# Side-chain changes in a minibinder against a Penaeus polyubiquitin

The target is putative polyubiquitin-B isoform X1 from Penaeus, possibly a single domain of it.

Target sequence: MFIHIIIPTGRRIVVEADRYDTIKRVKEVIGQKEDVPAEDLRLHHAGQLLDDDRTLDRCNISEGSKLTLRFRLREDEGGQPTFLLHVVTPTDKTVSVEVGPATTGRQLKTMIRRESEEAFWESEQHLLVRDLEMQDDKTLGDYGITKETVIRMQNVPCLRLHIGSSRESCEASAYS

Starting binder: SELKAKYERLRREYRDYLRQYRRDAKNPSGEKSREKLREQRHILKVLMAQIARIKAKLEAEEAAEKKAAKKNQ

Structure prediction before any mutation:
Amino acid sequence: MFIHIIIPTGRRIVVEADRYDTIKRVKEVIGQKEDVPAEDLRLHHAGQLLDDDRTLDRCNISEGSKLTLRFRLREDEGGQPTFLLHVVTPTDKTVSVEVGPATTGRQLKTMIRRESEEAFWESEQHLLVRDLEMQDDKTLGDYGITKETVIRMQNVPCLRLHIGSSRESCEASAYS
Amino acid sequence: SELKAKYERLRREYRDYLRQYRRDAKNPSGEKSREKLREQRHILKVLMAQIARIKAKLEAEEAAEKKAAKKNQ
């Protein structure tokens, strides 16, 4: 089948692929055509980052489907290697974003909105790291976030006793 | 040649994208604008690396053609 790849500059290319080909295989084909290492490529479909190990069929990709290509960031603003961070949404879906220790909470929220089909607005994102709400001006490094850390998002503010409290736990709003 | 056409296309693509980046960079506003500009700089860096790889292939191809031509003299 033939699929369409939109290069980050807006140029379109066409790739012949099999429905059982993995995303990893498709990235290898693109990398050879475009002279870019496949490991530097990220494929998106319907606004969602595609996992290398899934087949085109499992990603609901068919004849004439349009995929968006992005280039991997190798380092964050502080010169540290990037990694994939997994964020669990209030609907129990996972959004994966490429980040590093110098990524701020504000930047992370913008990345999540861009990578999510649900388009969570930054002001509605409340990101929890070990029951603490991440601050927009703090970095992932400030919270000790690594590739093994899972971030939970909630759509209600974290209510916690911050000043003078011996607890660092977040109490979600009692809204229901 | 197909490789030369690819090289010239990528150089044009880089130039056009650099012009777009420069226009966008003149009037930055807010966090979303800074993030966009950062991504655009990354794209330019990747394009330059692509061009360099293709240029090296072209130079190797031309050198091989010259060596073959000397051998036939």

None of these binders has been made or assayed, so all structures and binding effects are predictions.

1. Assuming the binder acquires R9->Y, the complex is predicted to be far less stable than with the starting design, the first baseline. R9, in the binder's first helix, lies near the like charge of target R11. Tyrosine removes that charge, yet no reliable pose emerges, perhaps because its rigid ring fits poorly.

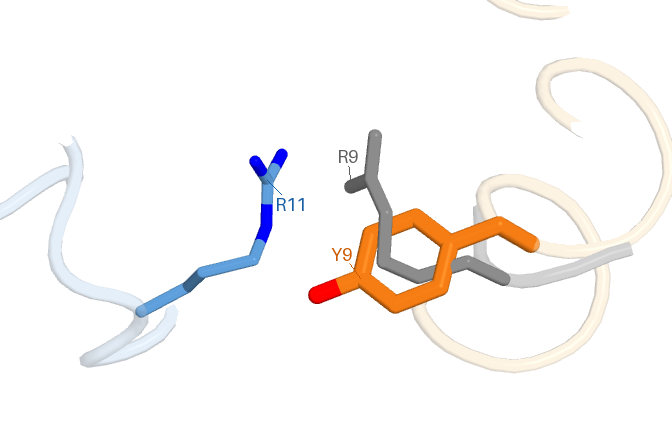
R9->Y beside target R11, with the old side chain gray, the new one orange and the target blue. The close-ups each come from a single predicted structure, whose polar contacts are dashed; a bond that most other predictions lack is treated as absent in the text.

2. After E13->K and R38->E, the binder is expected to hold the target far more loosely, with no dependable pose. Binder E13 packs against and hydrogen-bonds to target T9 and forms a salt bridge with R11, while R38, in the second helix, pairs with target E77. Both reversals would turn attraction into repulsion.

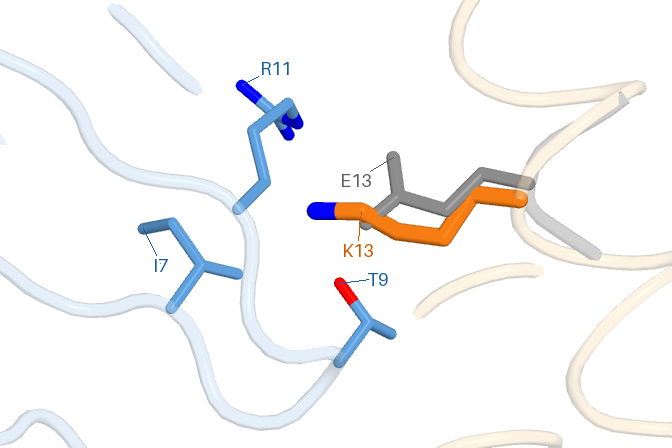
E13->K, laid onto the baseline pose, with target I7, T9 and R11.

3. If Y17->W and I54->M are engineered in, the target should find the binder a far looser partner. Binder Y17 rests on target T9, and I54 on target D35. The bulkier ring or the longer chain may crowd these loops, but the mutant cannot be placed with confidence.

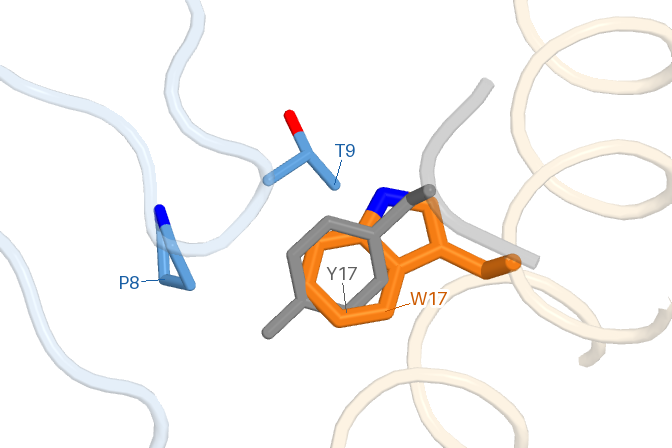
Y17->W near target P8 and T9.

4. After Q50->W, the predicted affinity is far lower and the pose uncertain. Binder Q50 hydrogen-bonds to the backbone of target E34 and lies against V36. Tryptophan is probably too large to reproduce this arrangement.

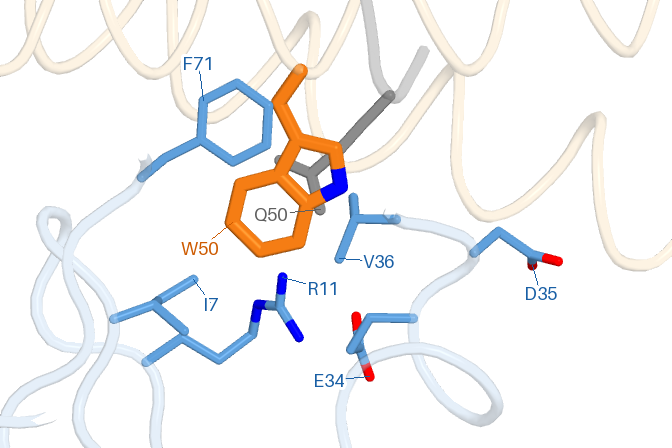
Q50->W among target residues including E34, D35 and V36.

5. Should E13->Y and R38->H be adopted, the target is expected to be held far more weakly. Tyrosine cannot form the salt bridge to target R11, and histidine, shorter than arginine and mostly neutral, is a poor partner for target E77. Either loss could explain why no credible pose remains.

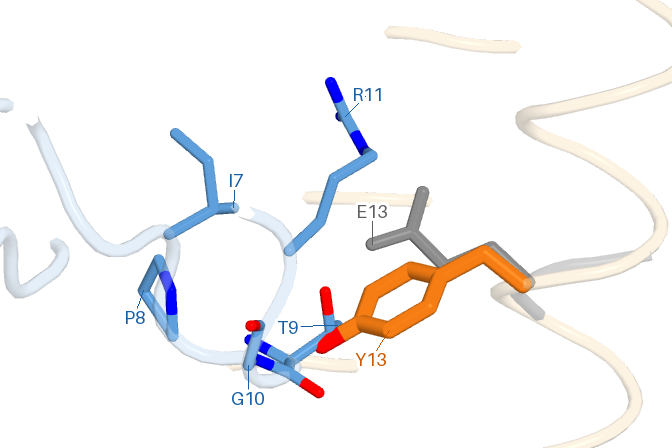
E13->Y, laid onto the baseline pose, beside target residues I7 to R11.

6. The calculations indicate that E31->P with K32->R is roughly neutral toward complex formation. Binder E31 only grazes target R106 and Q107, and K32 sits near the like charge of target R113. Neither replacement makes a lasting contact, suggesting that this end of the second helix contributes little. The baseline stays.

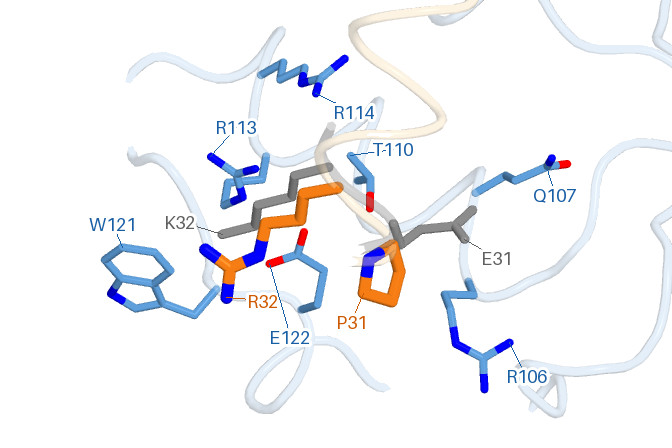
E31->P and K32->R, with target residues including R106, Q107 and R113.

7. Assuming the binder acquires V46->E and R53->E, the modelled complex is far less stable, with no settled pose. Binder V46 lies against target F71, and R53 hydrogen-bonds to the backbone of target D35. The glutamates would put charge against an aromatic ring and beside an acidic loop, both plausibly costly.

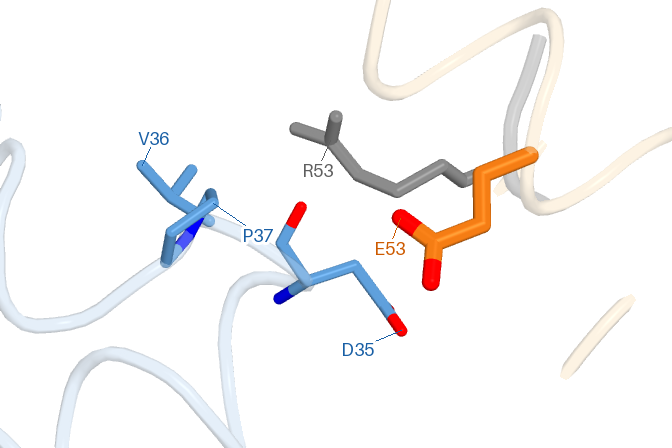
R53->E, laid onto the baseline pose, with target D35, V36 and P37.

8. After E13->Q and L47->T, the binder is predicted to hold on far more loosely. Glutamine keeps the shape of E13 but loses its charge pairing with target R11, and threonine offers less nonpolar surface than L47 to target T9. The pose becomes unreliable, and the two effects cannot be separated.

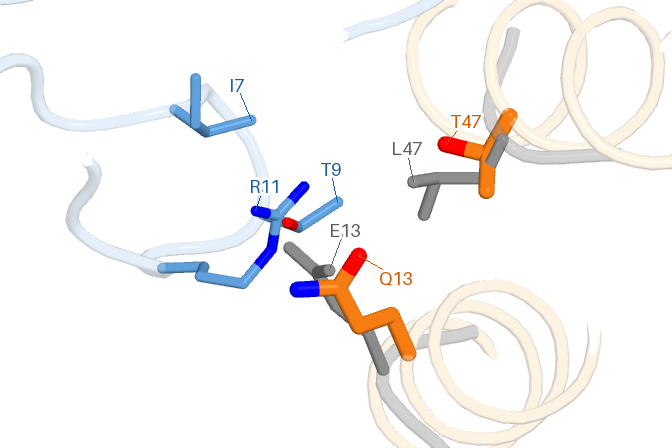
E13->Q and L47->T, with target I7, T9 and R11.

9. If R38->E alone is engineered in, the target should find the binder a looser partner. The packing and salt bridge with target E77 disappear, glutamate finds no stable substitute, and binder H42 loses contact with target L73. The setback is plain but smaller than in mutant 2, suggesting that E13->K does damage of its own.

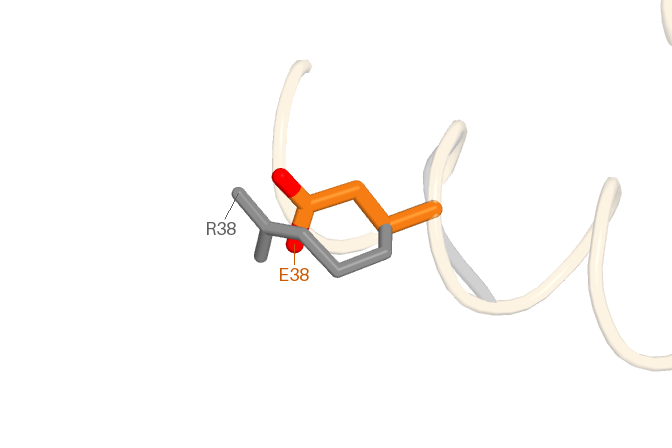
R38->E, with the old binder laid onto the new pose and no target residue close enough to draw.

10. After R9->M and I43->N, the predicted affinity is higher. Binder M9 packs against target R11, replacing a like charge with a flexible neutral chain that may settle where tyrosine could not. N43 keeps isoleucine's contact with target F71 but gives up P8. Binder R38 gains a hydrogen bond to the backbone of target E75, and Q50 adds packing and hydrogen bonding with target E34. Neither change can be credited alone, and both enter the new baseline.

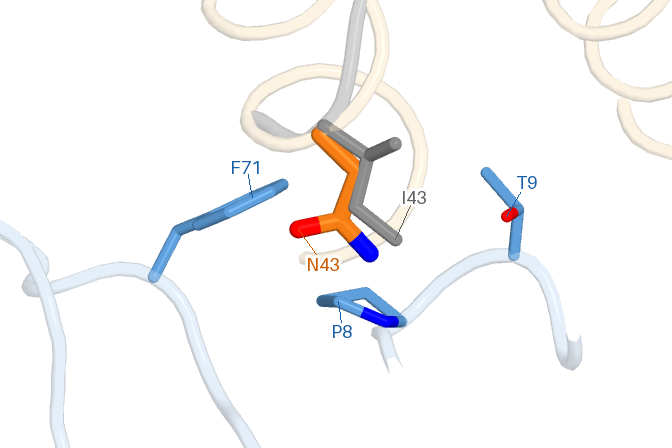
I43->N near target P8, T9 and F71.

11. Should K32->T and Q50->E be adopted, the target is expected to be held far more weakly, in no well-defined pose. In this baseline, binder K32 touches target T110 and pairs with E122, a salt bridge threonine cannot make. Glutamate at 50 loses the amide's hydrogen-bond donor and brings negative charge toward target E34 and D35, a likely mismatch.

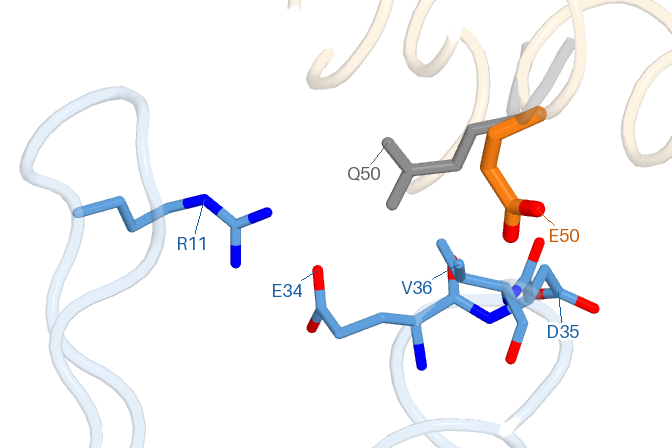
Q50->E, laid onto the baseline pose, with target R11, E34, D35 and V36.

12. The calculations indicate that E39->Q with H42->F strongly disfavors complex formation. Binder Q39 trades salt bridges with target R70 and R114 for a hydrogen bond to the backbone of F71. Binder F42 still packs against target F71, R72 and L73 but loses histidine's bond to the R72 backbone. The pose shifts, and binder R38 lets go of target E75 and its packing on E77. New packing elsewhere apparently cannot offset the polar losses.

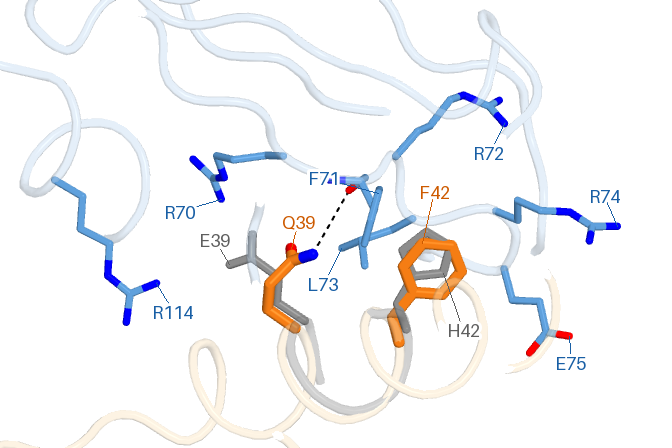
E39->Q and H42->F, with target R70 to E75 and R114.

13. Assuming the binder acquires E13->L and R53->M, the complex is computed to be far less stable. These nonpolar side chains can supply neither the polar bonds from E13 to target T9 and R11 nor a positive charge beside target D35, which may be why no convincing pose is found.

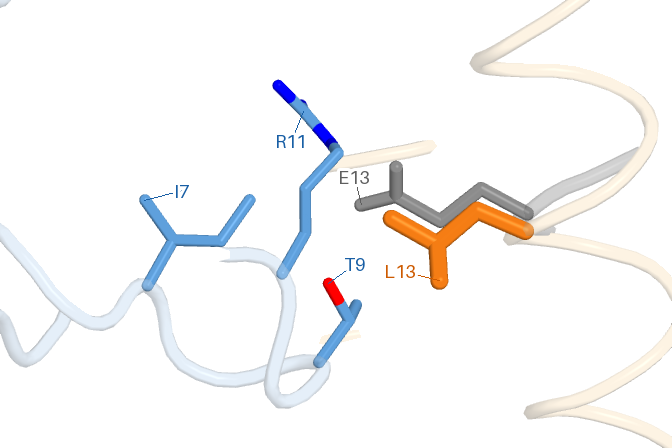
E13->L, laid onto the baseline pose, with target I7, T9 and R11.

14. After E13->P and K36->Y, the binder is predicted to hold on far more loosely, and its placement is uncertain. Binder K36 only brushes target R114. Proline seems the likelier cause, since it removes the bonds to target T9 and R11 and may distort the first helix.

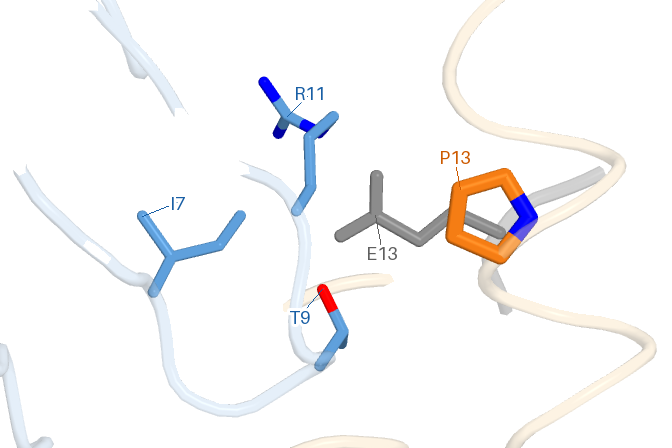
E13->P, laid onto the baseline pose, with target I7, T9 and R11.

15. If I54->V is engineered in, the target should find the binder a tighter partner. Valine still rests on target D35, while binder L47 gains contact with target F71 and R53 with P37. Binder R38 loses its bond to target E75, and Q50 its added contacts with E34. The smaller side chain may let the helix seat better, though the mixed contacts do not settle this. V54 joins the baseline.

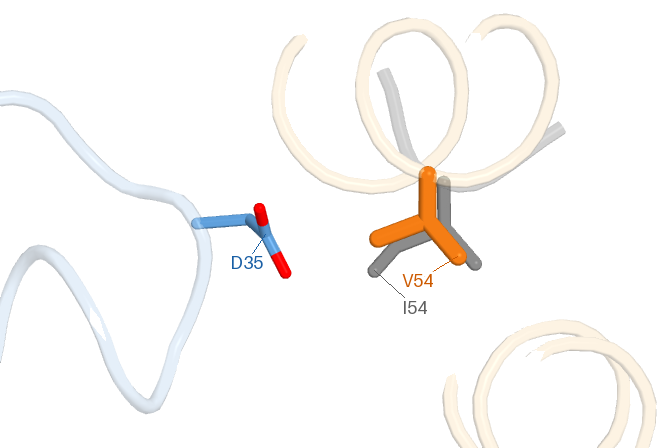
I54->V against target D35.

16. After H42->N and V46->I, the predicted affinity is higher. Binder N42 packs less widely than histidine, keeping target L73, but hydrogen-bonds to the backbone of R74 as well as R72. The larger I46 retains target F71 and reaches D40. Together these gains appear to outweigh the loss of salt bridges from binder R38 to target E77 and from E39 to target R114. Both changes are kept.

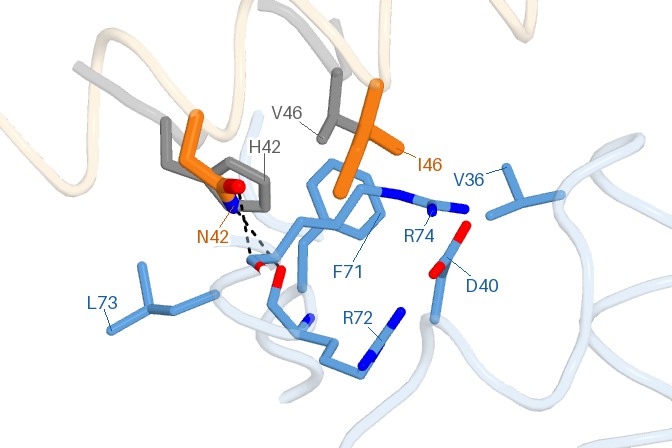
H42->N and V46->I, with target V36, D40 and F71 to R74.

Mutant 16 is the best design overall. It carries R9->M, H42->N, I43->N, V46->I and I54->V, has a confidently modelled interface, and is predicted to bind far better than the start.

Final binder: SELKAKYEMLRREYRDYLRQYRRDAKNPSGEKSREKLREQRNNLKILMAQIARVKAKLEAEEAAEKKAAKKNQ

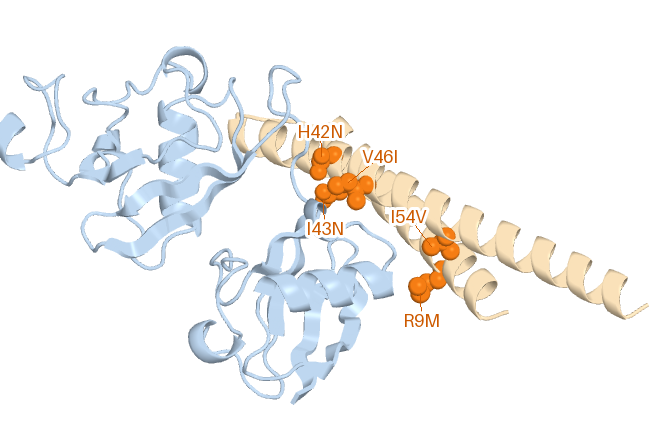
The final complex, with the target pale blue, the binder pale orange and the changed side chains as orange spheres.

Around target T9 and R11, the predictions favor glutamate at binder position 13, supported by a flexible, uncharged M9 and by packing from Y17 and L47. Every mutant that replaces E13 fares far worse, although each also carries a second change.

Along the target's acidic E34 to P37 stretch, they favor the amide of binder Q50, a compact V54, and the positive charges of K6, R53 and K57, though K6 and K57 are never varied. Around target F71, they favor nonpolar I46 and L47 beside N43, with a small hydrogen-bonding side chain at binder 42 for the R72 to R74 backbone. Binder R38 suits target E75 and E77, and binder E39 suits target R70.

The predictions argue against large aromatics at binder 9 and 50 and against an acid at 38. Less certainly, because the evidence comes from paired changes, they also disfavor acids at 46, 50 and 53 and a purely nonpolar ring at 42.